Nanobody design against a Sphingomonadaceae cupredoxin domain-containing protein

Target, a cupredoxin domain-containing protein from Sphingomonadaceae: MKHIAYLAVAVALIAPSAAQNPARVEIVLANFKFTPSAISLKAGQPVTLHFVNQGSGGHDFTAPEFFKAATMDTATRAKLGKKGRIDLSAGDSADVTLTPKVGNYKVKCGHFLHAGFGMTGTIIVS

Starting nanobody, numbered sequentially along the chain: QVQLQESGGGLVQAGGSLRLSCAASGNISSIDIMGWYRQAPGKEREFVAAISRGGRTAYADSVKGRFTISRDNAKNTVYLQMNSLKPEDTAVYYCASDGGEYWGQGTQVTVSS

This is the structural model for those sequences.
């Protein structure tokens, strides 16, 4: 009785990789920094990037080569534009779901003076 | 909307000093970083130094140890103390701020050998 029930529950708890929601990676924009400043992703595996601006001013996440190489739906690509950026007012957040391509990519905040002040990062897709 | 007003440029002998000032007015609550860029004839505008409202500083390698940026938050004014000036420091110096992209009109610094 309980042995068969535990085996059925254990099999039901095995989540097939094809049925999983994309992993979520949080990226905090605050204090003229990205946290984390080095982002590791798996090539070809869908991911949702959750951007949150916890700063008191506007920030963005500008990574044109990363976004250009990634696969995403048409609406998401349109929001990024040719600059390949997510622009956030203070306190705002956004989700971007994409499938990344292998490579090393640079990130900066495109708000004037912020990158020179150290608001930069990297994305490593392997 | 932000206005930036520079002062303190001029002609100085090599090894001399100048102090630049930049006063911000308008929607100053949107500003956190103020700083300086410079542009020599025939060259691209380059970063010099910047300071946050909280007093964090950043400098270009070419000016580290010779230039000091400081800030008076009560006056919304930043200062660039330029010591040990070299002919290579000759440029138009532009005040700049975040909160958008704001520039002053520039002040000429000329360092004679």
């Amino acid at each position: 009785m309980k042995h068969i029930a535990y085996l059925a529950v254990a099999v039901a708890l095995i989540a097939p990789s094809a049925a999983q929601n994309p992993a979520r990676v949080e990226i905090v924009l605050a204090n003229f920094k990205f946290t984390p400043s080095a982002i590791s992703l798996k090539a070809g595996q869908p991911v949702t990037l959750h951007f949150v601006n916890q700063g008191s001013g506007g920030h963005d996440f500008t990574a044109p080569e990363f976004f250009k190489a990634a696969t995403m739906d048409t609406a998401t690509r349109a929001k990024l534009g040719k600059k390949g950026r997510i622009d956030l007012s203070a306190g705002d957040s956004a989700d971007v779901t994409l499938t990344p391509k292998v490579g090393n990519y640079k990130v900066k905040c495109g708000h004037f003076l912020h990158a020179g002040f150290g608001m930069t990062g990297t994305i490593i897709v392997s | 909307q932000v206005q930036l007003q520079e002062s303190g440029g001029g002609l100085v002998q090599a090894g001399g000093s100048l102090r630049l000032s930049c006063a911000a007015s308008g929607n100053i609550s949107s500003i956190d970083i103020m700083g300086w860029y410079r542009q020599a004839p025939g060259k691209e505008r380059e970063f010099v130094a910047a300071i946050s409202r909280g007093g964090r500083t950043a400098y270009a390698d070419s000016v580290k140890g010779r230039f000091t940026i400081s800030r008076d938050n009560a006056k919304n004014t930043v200062y660039l103390q330029m010591n040990s000036l070299k002919p290579e420091d000759t440029a138009v110096y532009y005040c700049a701020s975040d909160g958008g992209e704001y520039w002053g009109q520039g002040t000429q610094v000329t360092v004679s050998s």

All structures and outcomes here were predicted by computation, and none was confirmed by experiment.

1. The first candidate changed the binder's Glu101 to Gln, in CDR3, where the glutamate rested against target Phe112. The mutation was predicted to impair binding, and the starting design remained the current lead. The variant could not be placed reliably on the target. Glutamine keeps nearly the same shape, so the loss of the negative charge or of a hydrogen-bond acceptor was the likely cause.

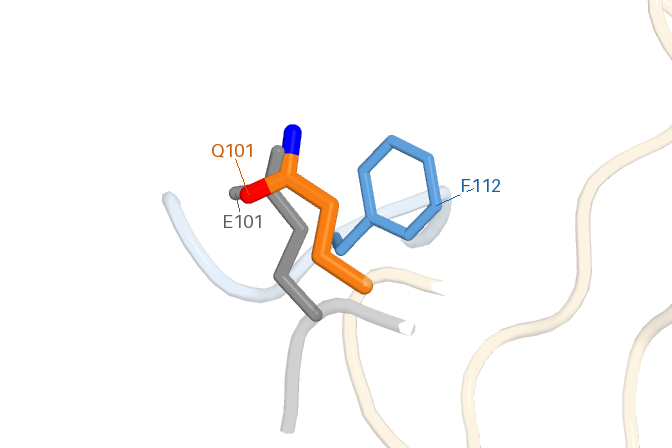
Glu101 to Gln beside target Phe112, with the old side chain in gray, the new one in orange and target residues in blue. These views use one predicted model apiece and draw its polar contacts as dashes; only those that persist from model to model count as bonds in the text.

2. In CDR2, binder Arg56 was mutated to Phe. The arginine lay against target Phe117 and hydrogen-bonded to its backbone. This candidate ranked worse and was dropped. Its binding mode was uncertain, but a rigid ring with no hydrogen-bond donor may have been a poor substitute for a long, flexible, polar side chain.

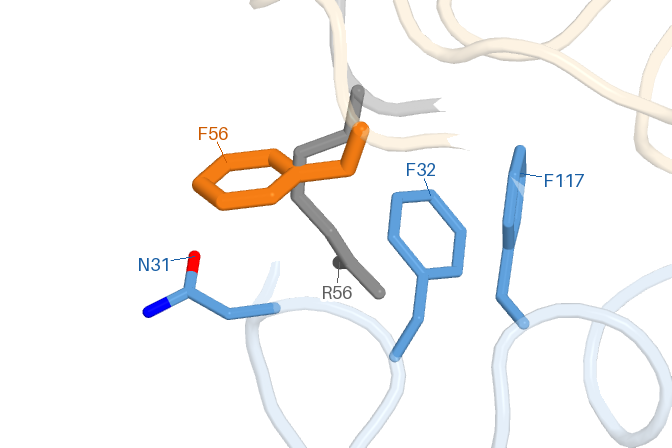
Arg56 to Phe, with target Asn31, Phe32 and Phe117.

3. Next came Ser97 to Met in the binder's CDR3, where the serine only grazed target Phe112 and Leu113. The prediction put this candidate behind the current lead. No dependable arrangement of the complex emerged. Although those target residues are hydrophobic, the much longer methionine may have lacked room or disturbed the base of the loop.

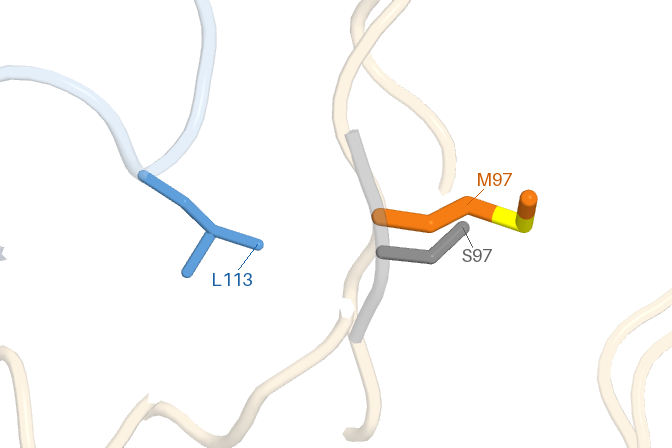
Ser97 to Met, with target Leu113.

4. The mutation Ala58 to Arg lengthened a binder CDR2 side chain that touched target Phe117. It was predicted to improve binding, and the candidate became the current lead. Arg58 contacted the same phenylalanine. Arginine can lay its aliphatic stem along an aromatic ring while keeping its charged tip in water, so it plausibly covered Phe117 more fully than alanine had.

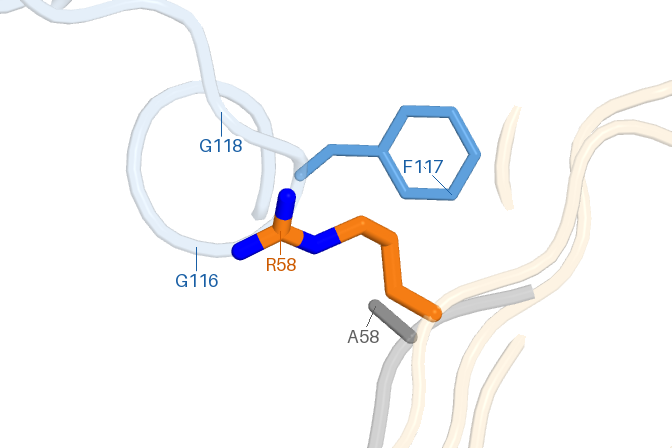
Ala58 to Arg, with target Gly116, Phe117 and Gly118.

5. On the lead now carrying Arg58, binder Ile31 was changed to Arg. This CDR1 isoleucine had no persistent contact with the target. The candidate ranked far worse, and its position on the target was unresolved. Direct contacts did not explain the loss; the isoleucine may have supported the shape of CDR1, whose next two residues did meet the target.

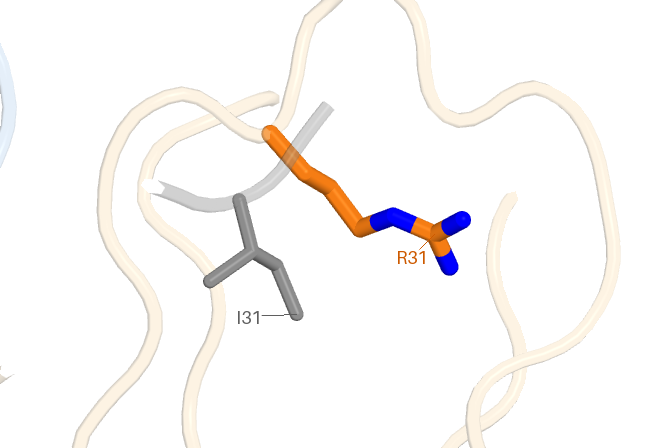
Ile31 to Arg, with no target residue near enough to be drawn.

6. Binder Arg58, which lay against target Phe117, was mutated to Met. The change was computed to be strongly unfavorable, and Arg58 stayed. The prediction gave no trustworthy placement for the variant. Methionine offers a long, flexible chain without the guanidinium group, which suggested that arginine's charged, polar end mattered in addition to its reach.

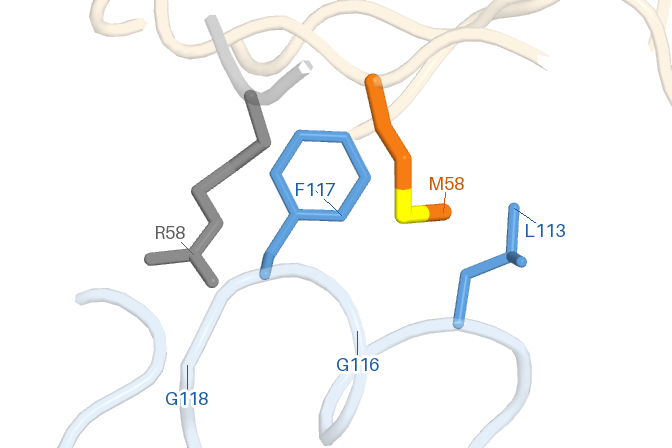
Arg58 to Met, with target Leu113, Gly116, Phe117 and Gly118.

7. Another candidate at that position, Arg58 to Leu, replaced the binder's contact with target Phe117 with a shorter, branched side chain. It came out far behind in the prediction, again without a well-defined complex. Together with methionine, it suggested that hydrophobic bulk could not stand in for arginine here, even beside an aromatic ring.

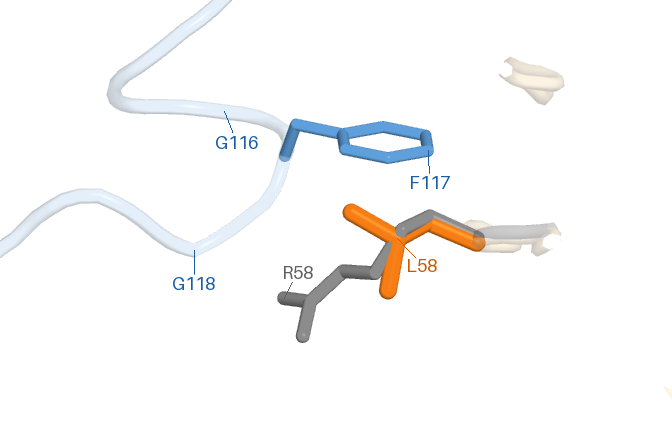
Arg58 to Leu, laid onto the earlier design's pose, with target Gly116, Phe117 and Gly118.

8. Binder Ala50, a CDR2 residue touching target Phe117, was changed to Ile. The candidate ranked about level with the current lead, so alanine was kept. Ile50 still met Phe117, and binder Arg58 gained a hydrogen bond to the backbone of target Gly116. The site apparently had room for a larger side chain, but neither the added bulk nor the new bond brought a net predicted gain.

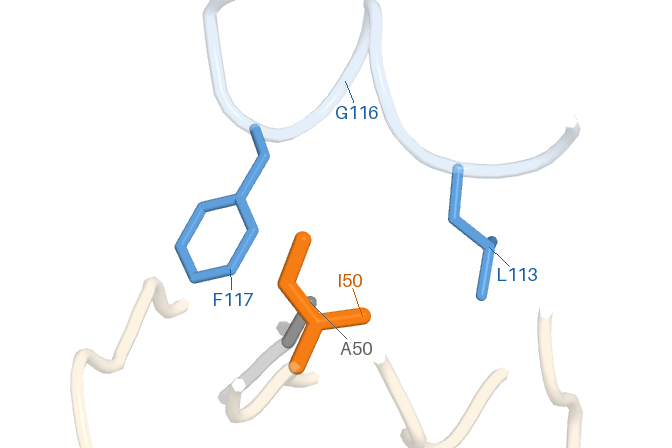
Ala50 to Ile, with target Leu113, Gly116 and Phe117.

9. The next mutation was Arg56 to Val. In the current lead, this binder arginine touched target Phe117 and hydrogen-bonded to the backbone of target Asn31. Valine was predicted to impair binding and was not retained. It kept the Phe117 contact but could not make the hydrogen bond, and binder Ala96 lost touch with target Phe112. As with phenylalanine at this position, a nonpolar side chain seemed unable to replace arginine's reach and polarity.

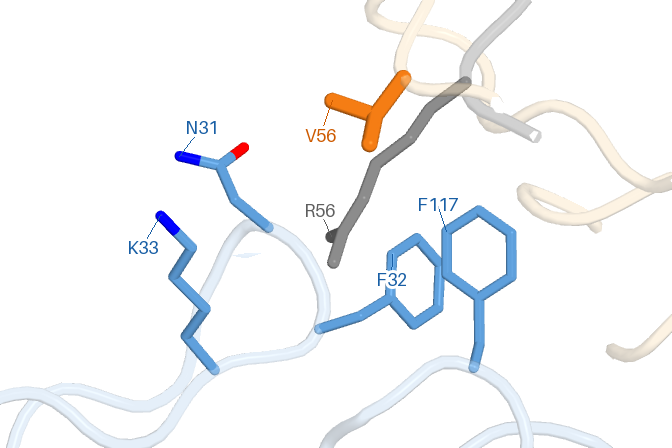
Arg56 to Val, with target Asn31, Phe32, Lys33 and Phe117.

10. Ser52 to Leu altered another binder CDR2 residue in contact with target Phe117. This candidate ranked far below the current lead. With no credible docking geometry, the reason could only be inferred: serine already reached the ring, and leucine may have crowded the space that Phe117 occupied.

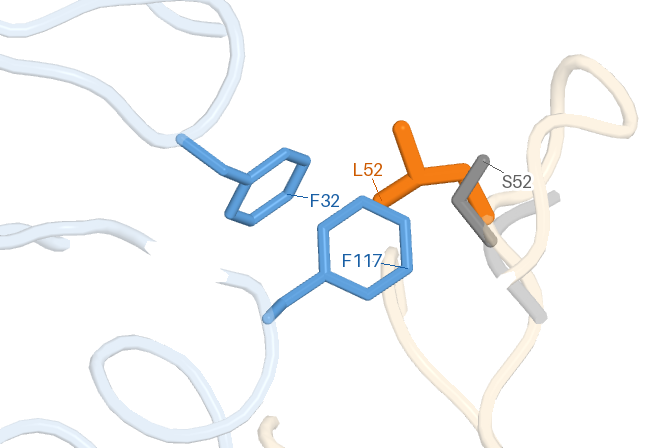
Ser52 to Leu, with target Phe32 and Phe117.

11. In CDR1, binder Asp32 was mutated to Phe; the aspartate had rested against target Phe32. The mutation was computed to be unfavorable and was discarded. The new ring touched target Asn31 and Phe32, but the binder shifted on the target. Binder Tyr37 traded target Leu113 for Phe112, and binder Phe47 picked up both. Meanwhile, binder Ile33 lost target His114, and binder Arg56 lost its hydrogen bond to target Asn31. The rearrangement probably cost more than the aromatic pairing provided.

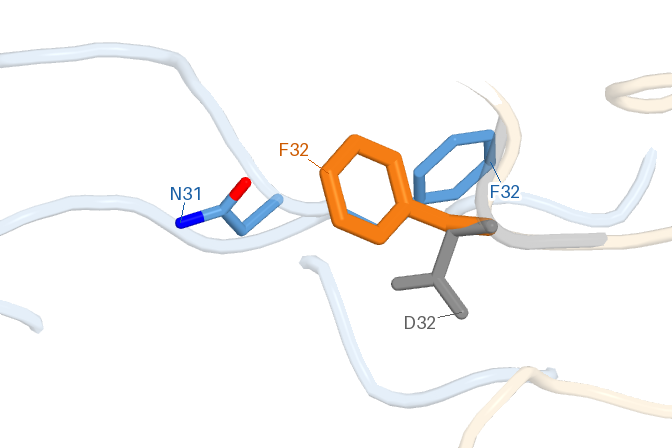
Asp32 to Phe, with the old binder laid onto the new pose, beside target Asn31 and Phe32.

12. Binder Ile51, a CDR2 residue that only brushed target Phe117, was changed to Pro. The candidate came out far behind in the prediction and had no settled binding mode. Proline removes a backbone hydrogen-bond donor and restricts the chain's geometry, so it may have distorted the strand that presented binder Ala50 and Ser52 to the target.

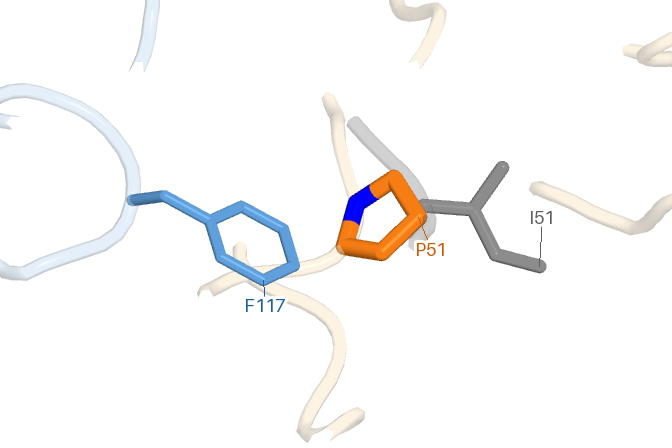
Ile51 to Pro, laid onto the earlier design's pose, with target Phe117.

13. Gly100 to Tyr introduced a large ring into the binder's CDR3, where glycine had made only marginal contact with target Phe112. It was predicted to impair binding severely. The modelled complex was too uncertain to assign contacts. The short loop may have needed glycine's backbone freedom to position binder Asp98 and Glu101, or it may have had no space for tyrosine.

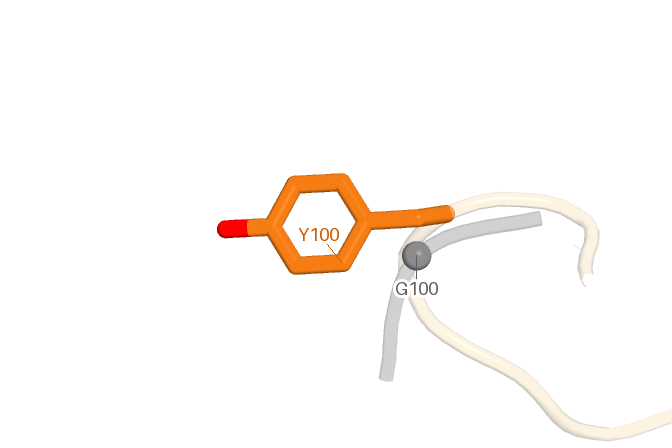
Gly100 to Tyr, with no target residue close enough to appear.

14. Binder Arg56 was mutated to Thr, replacing the side chain that touched target Phe117 and bonded to the target Asn31 backbone. The candidate ranked worse, leaving the current lead unchanged. Thr56 made no lasting contact with the target, so a hydroxyl on a short side chain was apparently not enough. Phenylalanine, valine and threonine all lacked arginine's combination of length, flexibility and positive charge.

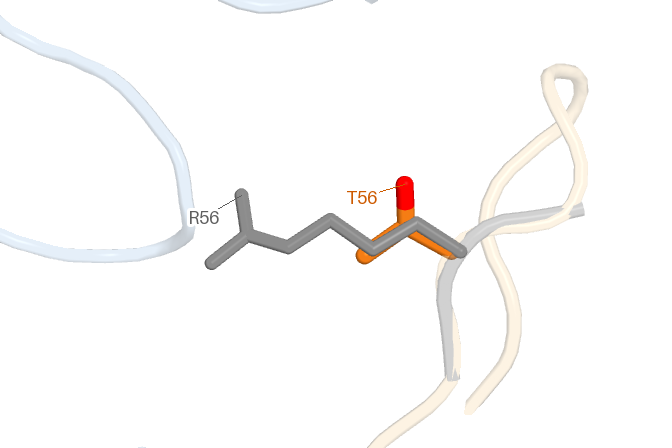
Arg56 to Thr, with the old binder laid onto the new pose and no target residue within drawing range.

15. The mutation Ile33 to Leu moved a branch point in a binder CDR1 side chain that contacted target Phe32, Leu113, His114 and Phe117. It was computed to be strongly favorable, and this candidate became the current lead. Leu33 kept the same partners, but the surroundings changed. Binder Tyr37 gained a hydrogen bond to the backbone of target Leu113, and binder Phe47 came against target Leu113 and Gly116. Binder Arg56 lost its bond to target Asn31, and binder Ala96 its contact with target Phe112. Leucine's shape probably fitted this cluster better and let the framework settle against the target. The Asn31 bond was evidently dispensable in this arrangement.

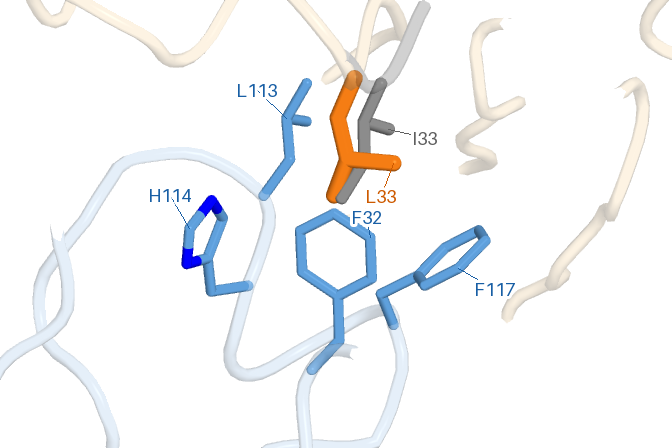
Ile33 to Leu, with target Phe32, Leu113, His114 and Phe117.

16. On the lead carrying Leu33 and Arg58, binder Ile51 was changed to Ala. The isoleucine had made only glancing contact with target Phe117. Predicted binding was essentially unchanged, and Ile51 was kept. Alanine skimmed Phe117 in the same way. The side chain therefore seemed to contribute little, supporting the idea that proline's earlier penalty arose from the backbone.

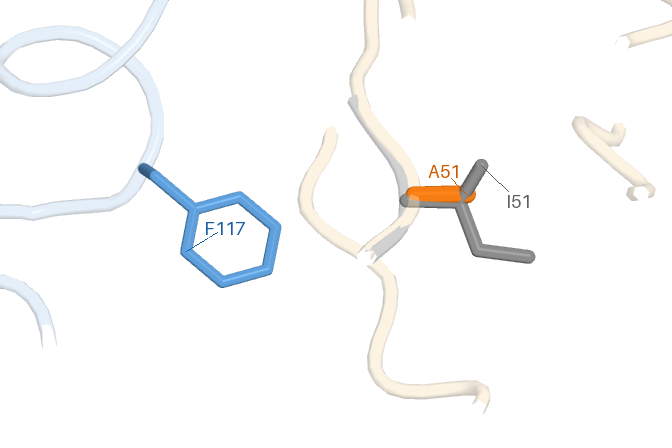
Ile51 to Ala, with target Phe117.

The best design overall was candidate 15, which combined Ala58 to Arg with Ile33 to Leu. It ranked far better than the starting nanobody, and its interface was predicted with moderate confidence.

Final sequence: QVQLQESGGGLVQAGGSLRLSCAASGNISSIDLMGWYRQAPGKEREFVAAISRGGRTRYADSVKGRFTISRDNAKNTVYLQMNSLKPEDTAVYYCASDGGEYWGQGTQVTVSS

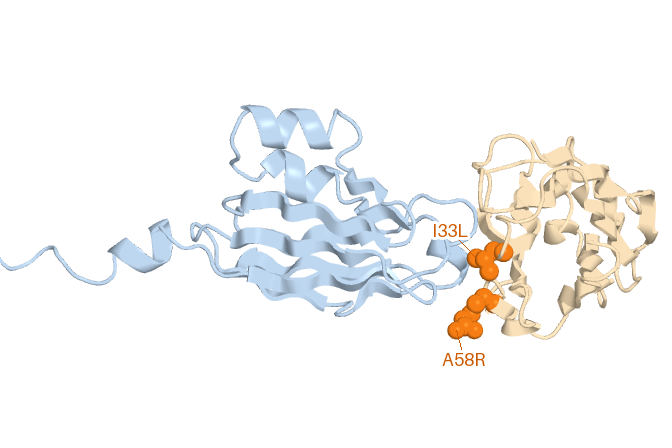
The whole final complex, with the target in pale blue, the binder in pale orange and the side chains that differ from the start as orange spheres.

The predictions favored a binder fitted closely around the target's loop residues Phe32, Phe112 and Leu113 and its helical His114 and Phe117. At the center, binder position 33 did much better with leucine than with isoleucine. Around target Phe117, the preferred arrangement was a small serine at binder position 52, arginines at 56 and 58, and either alanine or isoleucine at 50. Binder Asp32 was preferred to an aromatic ring opposite target Phe32.

In CDR3, the final model paired binder carboxylates with target histidines: Asp98 hydrogen-bonded to His114, and Glu101 to His111 and the Phe112 backbone. Binder Tyr37, Phe47 and Ala96 surrounded target Leu113, while binder Trp103 covered target Phe112. These four residues and Asp98 were never varied, so their importance rested on modelled contacts alone.

The predictions argued against neutralizing binder Glu101, replacing either CDR2 arginine with the uncharged residues tried, or adding bulk at Ser52, Ser97 and Gly100. They also disfavored proline at binder position 51 and arginine at 31, despite little or no target contact there. Although this target site was largely hydrophobic, extra hydrophobic bulk brought no predicted gain; the favored binder had a well-shaped nonpolar center and kept its charged side chains around it.